Side-chain replacements in a minibinder against a Lachnospiraceae URO-D domain protein

The binder covers a broad surface of a uroporphyrinogen decarboxylase (URO-D) domain-containing protein from Lachnospiraceae, taking in the faces of several strands, an extended loop and the side of a helix. All structures and binding effects described here are computational predictions, with no experimental measurements behind them.

Target sequence, possibly one domain of the protein: MLKEHGVNNVFVDTDGDFTIMIPHFLEAGVDGFLPMDVNAGMDIVKVREQFPRLKFIGGFNKLMIAEGKEAIDREFDRILPVIRGGGYIVGSDHQVAPSTSLKDYQYYIQKLKEVMKQAGRDVR

Starting binder, 91 residues: SNYELLVATRKELIKEASKDIDGPVGYAMINFGANKEVTPETIEFSAQIIADLFDLDKKELKEAKKEVKKALKKAKKEGKQVFLLVPAEDL

In silico complex, binder last:
């Protein structure tokens, strides 16, 4: 559904595990967070369960891309509920690592396309 | 082509992304990074990712390489990163 034009979302760009601080950020008017570093302890699925209206950018564990097909599949399965719930720009929790093979990243892209397409059909 | 590379800081990306984050499925983001080395290898990697996202043919891939090279050089010069924001309906 279209949102009103001009709604401003306030995001906090912070590293580390800041989960305990989230209620304080919400009181301050924060709408969402990035990059949701999985390896630092952030988990968008767990956070969305506690705070259903929070928005995210990132949150896909970048290390799973280098692990290949099965790890990529599991990570998408893990975050799928947040993808379906919206308010989420899907992406790795950090930039593409130069050491990630093209083959593994291509599989990640293929899976991303499949998951996003399926999530769009299911929501409609 | 059906894509636009954003040469941006994370703050600029957030401003752009926040306009559309409230959609039913939302967006995907690819962060090609602030590449400290703009090399044939990093250009080829990034261009191939774009080609896979948008099913580019050989001619379009060649153009994507030119666009990626330009974006990565600009990002390095300006201390920014290169992003794609892709609406789910375009995947």
């Amino acid at each position: 559904m279209l949102k009103e034009h001009g709604v401003n979302n306030v995001f906090v760009d912070t590293d580390g595990d800041f989960t305990i601080m989230i209620p304080h950020f919400l009181e301050a008017g924060v709408d969402g967070f990035l990059p949701m570093d999985v390896n630092a302890g952030m988990d968008i699925v767990k956070v969305r369960e506690q705070f259903p209206r929070l928005k995210f950018i990132g949150g896909f564990n970048k290390l799973m891309i280098a692990e290949g097909k099965e790890a990529i599949d599991r990570e998408f399965d893990r975050i799928l509920p947040v993808i379906r719930g919206g308010g989420y720009i899907v992406g790795s929790d950090h930039q593409v690592a130069p050491s990630t093979s093209l083959k593994d990243y291509q599989y990640y892209i293929q899976k991303l396309k499949e998951v996003m397409k399926q999530a769009g059909r299911d929501v409609r | 082509s059906n894509y636009e590379l954003l040469v941006a800081t994370r703050k600029e990306l957030i401003k752009e992304a926040s306009k559309d984050i409230d959609g039913p499925v939302g967006y995907a983001m690819i962060n090609f990074g602030a590449n400290k080395e703009v090399t044939p290898e990093t250009i080829e990697f990034s261009a191939q990712i774009i080609a896979d996202l948008f099913d580019l043919d050989k001619k379009e891939l060649k153009e994507a390489k030119k666009e990626v090279k330009k974006a990565l050089k600009k990002a390095k010069k300006e201390g920014k990163q290169v992003f794609l924001l892709v609406p789910a309906e375009d995947l």

At the outset, the binder's first helix lies across target Phe11 and Leu34, its second strand pairs with the backbone of target Val90 and Val96, and its second helix rests against the target helix that bears Tyr105 and Ile109. Each variant makes two replacements in the binder and is compared with the working design, the best found so far, so neither replacement's effect is isolated.

Variant 1. The takeaway for V25F with I30V is that predicted binding deteriorates. In a binder loop, Val25 has no stable partner, whereas Phe25 reaches target Gly85, Gly86 and Val123. On the second strand, Val30 touches target Ile109 just as Ile30 does. These contacts do not explain the decline, and the starting binder remains the working design.

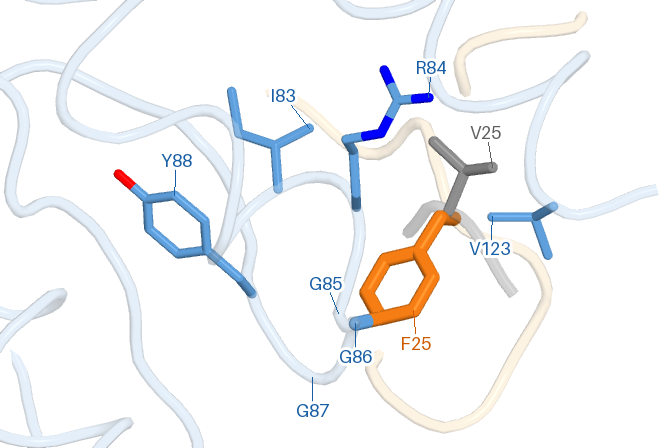
V25F near target Gly85, Gly86 and Val123, with the old side chain in gray, the new one in orange and target residues in blue. Here and below, any dashes link polar atoms that lie close in one sampled model; the description keeps to bonds found in a majority of the models.

Variant 2. After F45T and L91Y, the binder is predicted to hold the target far more loosely than the working design does. In the second helix, Phe45 normally lies against target Val96, Leu102 and Tyr105, while the terminal Leu91 meets target Lys113 and Met116. The variant cannot be placed reliably, so its contacts are unknown. Threonine is plausibly too small and polar to stand in for the ring.

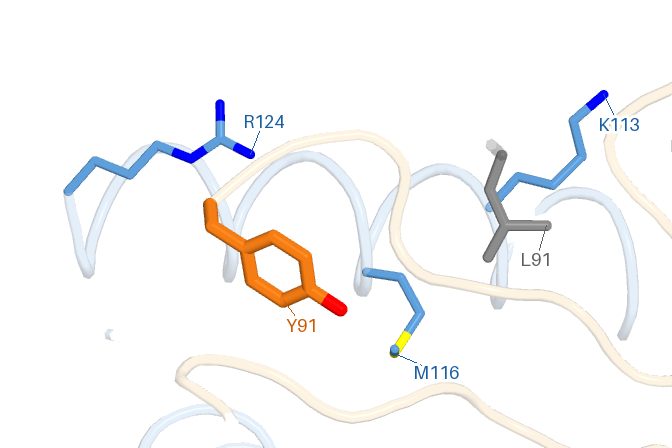
L91Y, superposed on the earlier design's pose, with target Lys113, Met116 and Arg124.

Variant 3. Bearing A17Q and F45A, the binder is expected to bind much less strongly. Ala17, in the first helix, only grazes target Ile57 and Ile89, and glutamine would bring a longer, polar group to that nonpolar spot. Alanine at 45 removes the ring from target Val96, Leu102 and Tyr105. No dependable complex emerges, and either change could be responsible.

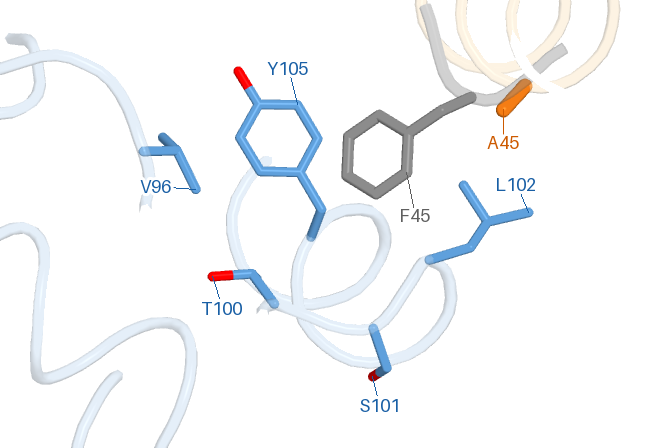
F45A with target Val96, Leu102 and Tyr105.

Variant 4. If the binder takes on I21L and D22K, its engagement with the target is predicted to be impaired. Ile21, at the end of the first helix, fits among target Phe11, Lys55, Gly87 and Ile89, but leucine keeps only Ile89. Lys22 forfeits Asp22's hydrogen bond to target Asn9 and salt bridge with target Lys55, whose positive charge may now repel it. Binder Asn31 also loses its backbone bond to target Val96.

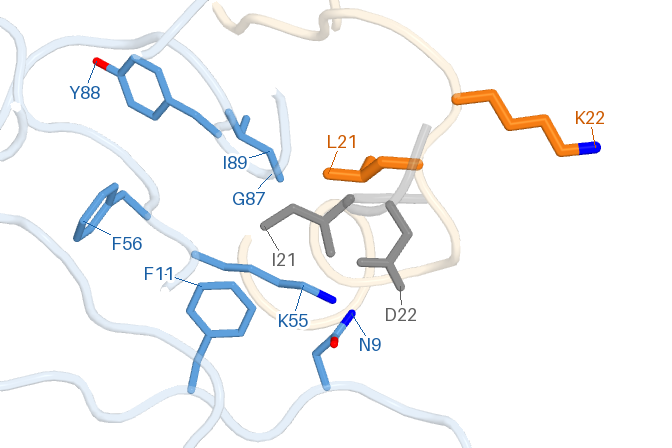
I21L and D22K with target Asn9, Phe11, Lys55 and Ile89.

Variant 5. For V25I with I49F, the takeaway is that computed binding deteriorates sharply. Val25 has no lasting contact to lose, but Ile49, in the second helix, sits against target Ile109. A rigid ring may fit poorly between the two helices, although the variant's placement is too uncertain to show this.

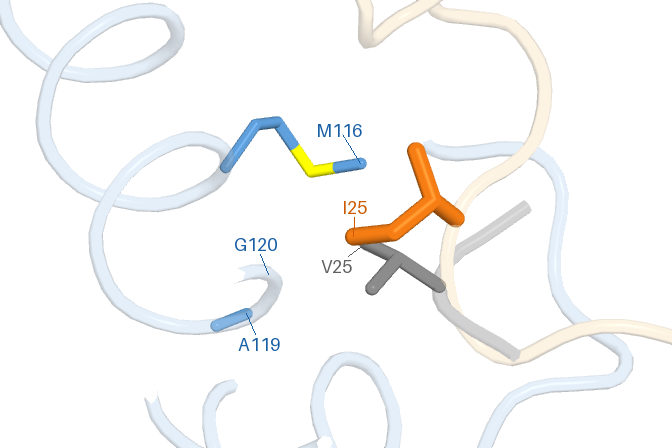
V25I near target Met116, Ala119 and Gly120.

Variant 6. After I21T and N31Y, the modelled hold on the target is looser than the working design's. Thr21 hydrogen-bonds to target Asn9 and still touches Ile89, but gives up Phe11, Lys55 and Gly87. On the second strand, Tyr31 stays against target Gln95 and trades Asn31's backbone pairing with Val96 for a backbone hydrogen bond to Tyr105. The new bonds, and added packing nearby, apparently do not repay these losses.

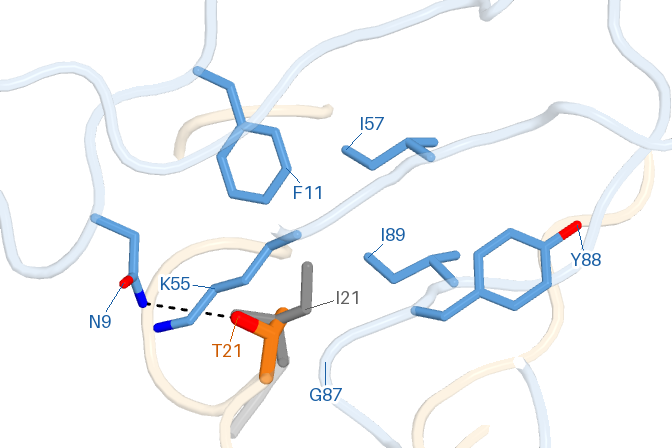
I21T with target Asn9, Phe11, Lys55 and Ile89.

Variant 7. With F45D and L91D, the binder is predicted to bind far less strongly. No trustworthy arrangement of the pair is found. Aspartate at 91 could in principle pair with target Lys113, but offers little to Met116. At 45, it would put a charge against the largely nonpolar target Val96, Leu102 and Tyr105, which is probably costly.

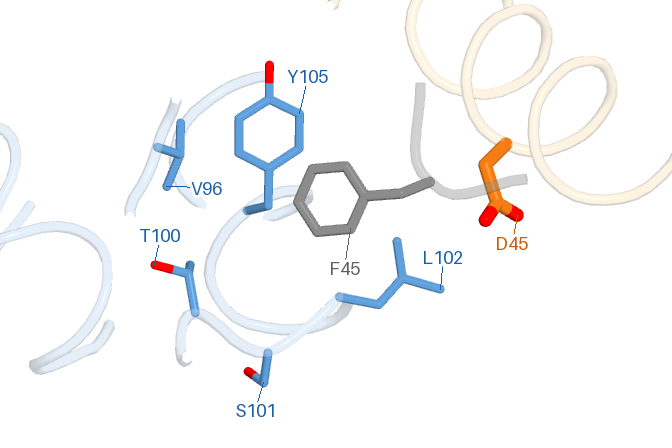
F45D with target Val96, Leu102 and Tyr105.

Variant 8. Should the binder take on I49L and L85A, its predicted engagement is severely impaired. Leucine matches the size of Ile49 but branches differently, which may spoil the fit against target Ile109. Leu85, on the third strand, hardly reaches target Ile89, so alanine might instead weaken the binder's own packing. Both ideas are tentative, since the variant has no well-defined position on the target.

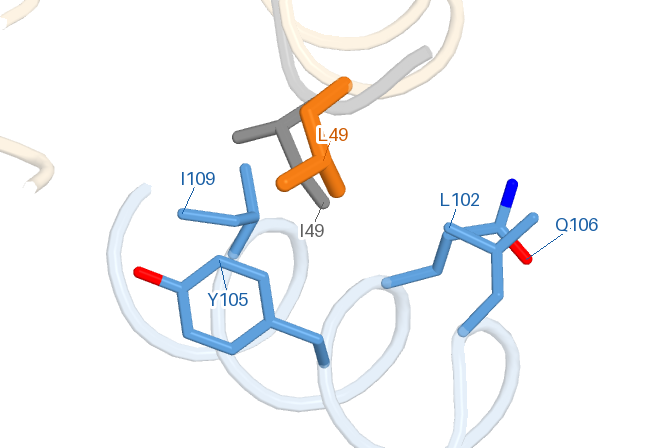
I49L with target Tyr105, Gln106 and Ile109.

Variant 9. The takeaway for Q48T with L53F is a decline in predicted binding. Both lie in the second helix. Gln48 rests on target Leu102, while the shorter threonine merely brushes Gln106. Phe53 keeps Leu53's contact with target Ile109 and backbone bond to Lys113, and adds packing on Leu112 and Lys113. Binder Asn31, however, loses its pairing with target Val96, perhaps because the larger ring shifts the binder.

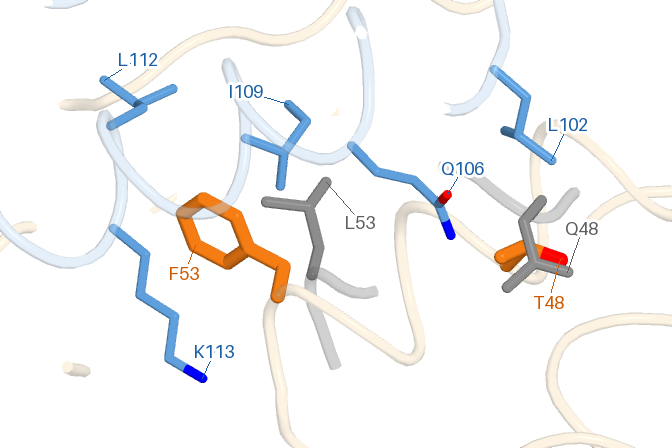
L53F and Q48T with target Leu102, Ile109, Leu112 and Lys113.

Variant 10. After I14L and F45L, the binder is expected to hold the target much more loosely than the working design does. In the first helix, Leu14 touches target Phe11 and Leu34 as isoleucine does. Leu45 retains target Tyr105 but loses Val96 and Leu102. Packing also lapses between binder Ile30 and target Ile109, and between binder Asp52 and target Gln106. Together with the other variants at 45, this suggests that the site needs the ring's breadth as well as its hydrophobicity.

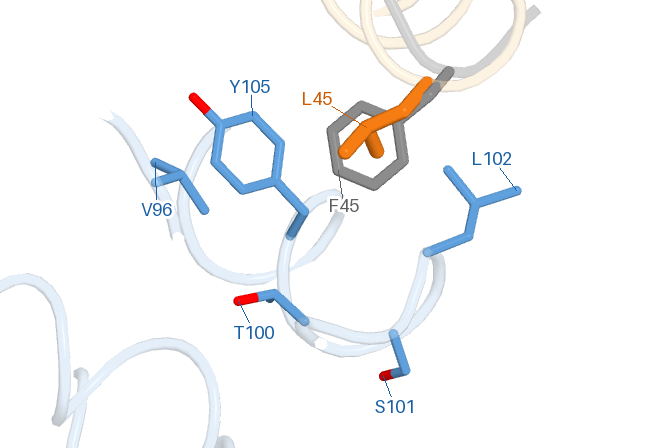
F45L with target Val96, Leu102 and Tyr105.

Variant 11. Bearing I21Y and L53Q, the binder binds far less strongly in the model. Its placement is unresolved, leaving only inference. Tyrosine may be too bulky for the niche Ile21 occupies between target Phe11 and Ile89, and glutamine puts a polar amide where Leu53 meets target Ile109.

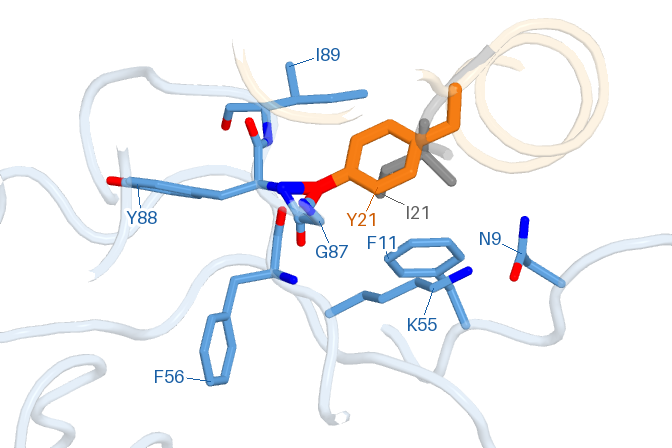
I21Y with target Phe11, Lys55, Gly87 and Ile89.

Variant 12. If the binder takes on I14N and A88G, its computed engagement is impaired. Asn14 stays against target Phe11 and Leu34 and adds a hydrogen bond to the Phe11 backbone, though an amide probably suits these nonpolar neighbours poorly. In the binder's last loop, Gly88 lacks the methyl group with which Ala88 meets target Met116, and that contact nearly disappears.

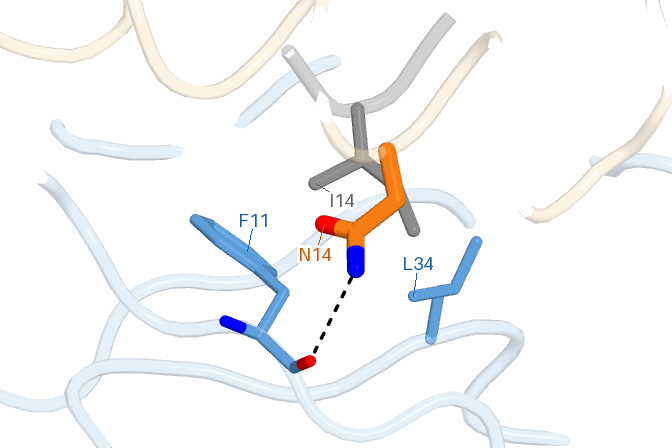
I14N with target Phe11 and Leu34.

Variant 13. For D22N with I30E, the takeaway is a large drop in predicted binding. Asn22 keeps the hydrogen bond to target Asn9 but, being neutral, loses the salt bridge with Lys55. Glu30 still touches target Ile109 and hydrogen-bonds to Tyr108, yet its charge may be costly in these hydrophobic surroundings. Binder Ala88 and Leu91 also come away from target Met116 and Lys113, respectively.

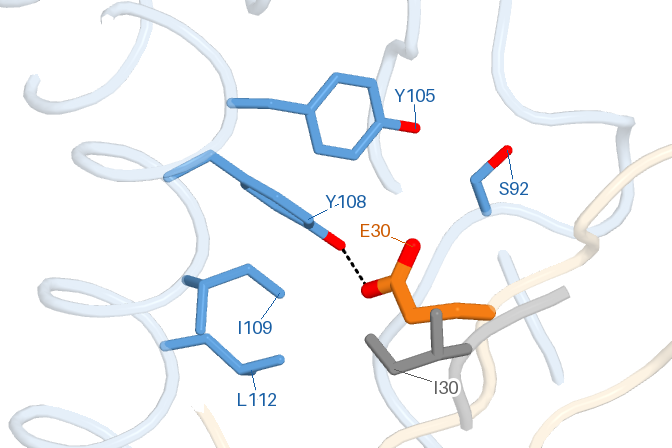
I30E with target Tyr105, Tyr108, Ile109 and Leu112.

Variant 14. After D22E and P24I, the predicted grip on the target is looser than the working design's. Glu22 keeps the negative charge, but loses the bond to target Asn9 and scarcely meets Lys55, so length seems to matter too. In the same loop, Ile24 contacts target Ile89, where proline contacts Val123. Farther off, binder Asn31, Gln48 and Asp52 lose contacts with target Val96, Leu102 and Gln106, respectively.

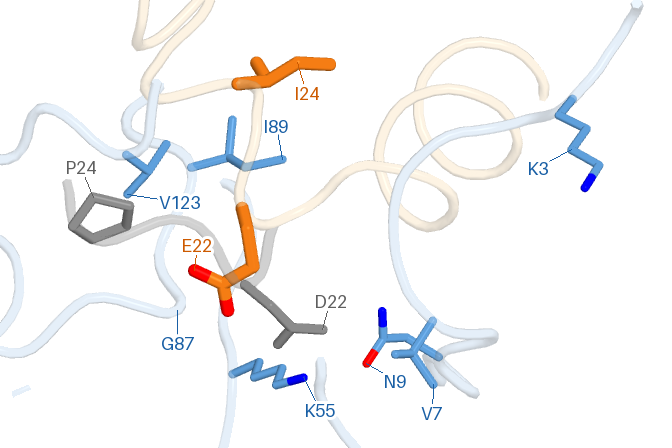
D22E and P24I with target Asn9, Lys55, Ile89 and Val123.

Variant 15. Bearing D52L and L53F, the binder is predicted to bind less strongly. In the second helix, Leu52 spreads over target Gln106, Ile109 and Gln110 but cannot make Asp52's hydrogen bond to Gln106. Phe53 again adds packing on target Leu112 and Lys113. Binder Arg10 gains a salt bridge with target Asp93, while binder Gln48 leaves target Leu102. As in variant 9, extra bulk here may disturb how the helix sits. The starting binder is still the working design.

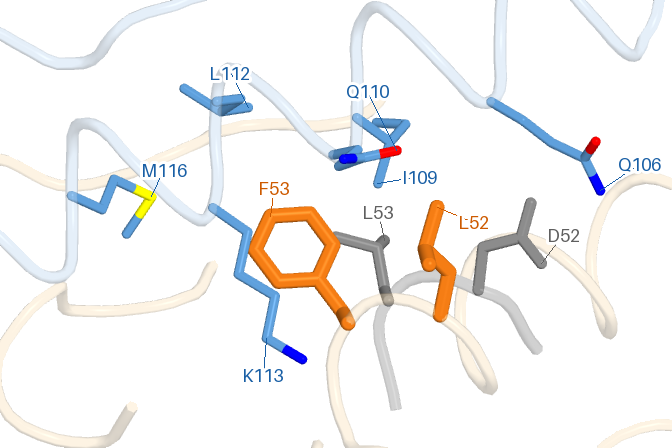
D52L and L53F with target Gln106, Ile109, Gln110, Leu112 and Lys113.

Variant 16. If the binder takes on Y27H and A28V, its engagement is predicted to be enhanced. Both are on the second strand. His27 preserves tyrosine's contact with target Ile89 and backbone pairing with Val90. Val28 reaches target Met116 as well as the Leu112 that alanine touches, plausibly filling a hydrophobic gap. Binder Pro24 gains a backbone bond to target Gly86, although binder Met29 and Ile30 leave target Ile57 and Ile109, respectively. This variant becomes the working design.

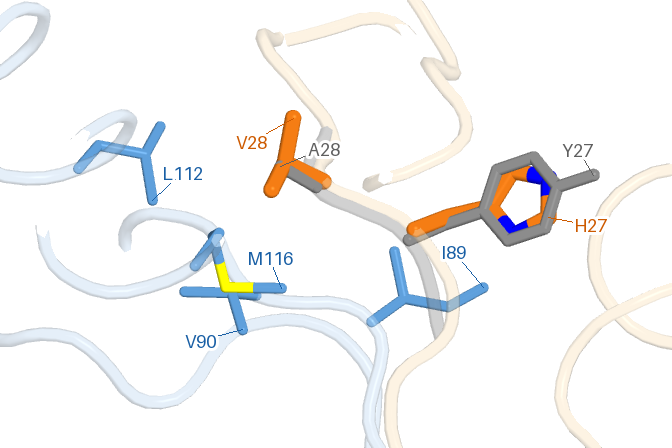
Y27H and A28V with target Ile89, Val90, Leu112 and Met116.

Variant 17. The takeaway for Y3F with T42L is that predicted binding improves. Neither position 3, near the binder's N-terminus, nor position 42, in the second helix, has a persistent target contact before or after. Binder Ser18 exchanges packing on target Asn9 for a hydrogen bond to its backbone. The contacts do little to explain the gain, which might arise within the binder's own fold. Both replacements join the working design.

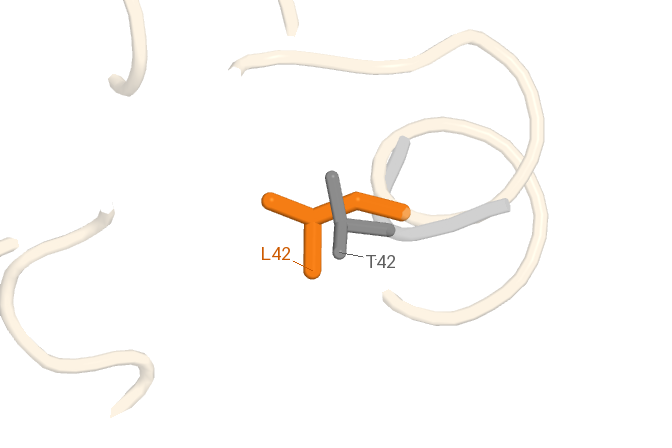
T42L, with no target residue close enough to be drawn.

Variant 18. After I14V and G23D, the binder is expected to hold the target more tightly than the working design does. Val14 keeps target Phe11 and Leu34 with a smaller nonpolar side chain. Gly23 only skims target Gly86 and Gly87, whereas Asp23 makes a backbone hydrogen bond to target Arg121, which may help anchor the binder loop. Binder Leu91 moves from target Met116 to Lys113, and binder Val25 and Leu53 lose some packing. Both replacements are kept.

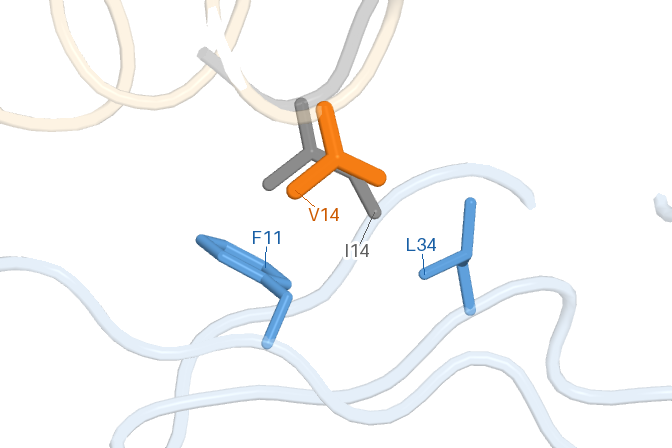
I14V with target Phe11 and Leu34.

Variant 18 is the best design overall. It carries Y3F, I14V, G23D, Y27H, A28V and T42L, has a confidently modelled interface, and is predicted to bind far better than the starting binder.

Final binder: SNFELLVATRKELVKEASKDIDDPVGHVMINFGANKEVTPELIEFSAQIIADLFDLDKKELKEAKKEVKKALKKAKKEGKQVFLLVPAEDL

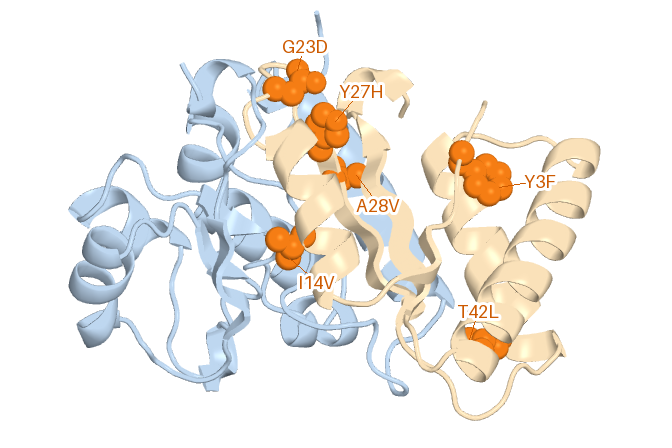
The final complex, with the target in pale blue, the binder in pale orange and side chains that differ from the start as orange spheres.

Against this target, the predictions favor a strand paired with the backbone of target Val90 and Val96, flanked by closely fitted hydrophobic side chains. On one side, they favor phenylalanine at binder position 45 for target Val96, Leu102 and Tyr105, with Ile49 and Leu53 against target Ile109, and valine at 28 for target Leu112 and Met116. On the other, they favor isoleucine at 21 between target Phe11 and Ile89, and a compact nonpolar residue such as valine at 14.

The favored polar contacts include a short acidic side chain at binder position 22 for target Asn9 and Lys55, a hydrogen bond from binder Asp52 to target Gln106, and backbone bonds from the loop around binder Asp23 to target Arg121. Salt bridges from binder Arg10 to target Asp13 and from binder Asp55 to target Lys113 appear in both the starting and final designs.

With the caveat that every replacement has a partner, the predictions argue against shrinking Phe45, reshaping Ile21 or Ile49, putting a ring at 53, changing the charge or length of Asp22, and placing charges in the hydrophobic patches at 30 and 45. Added contacts often accompany weaker predicted binding when established ones are lost.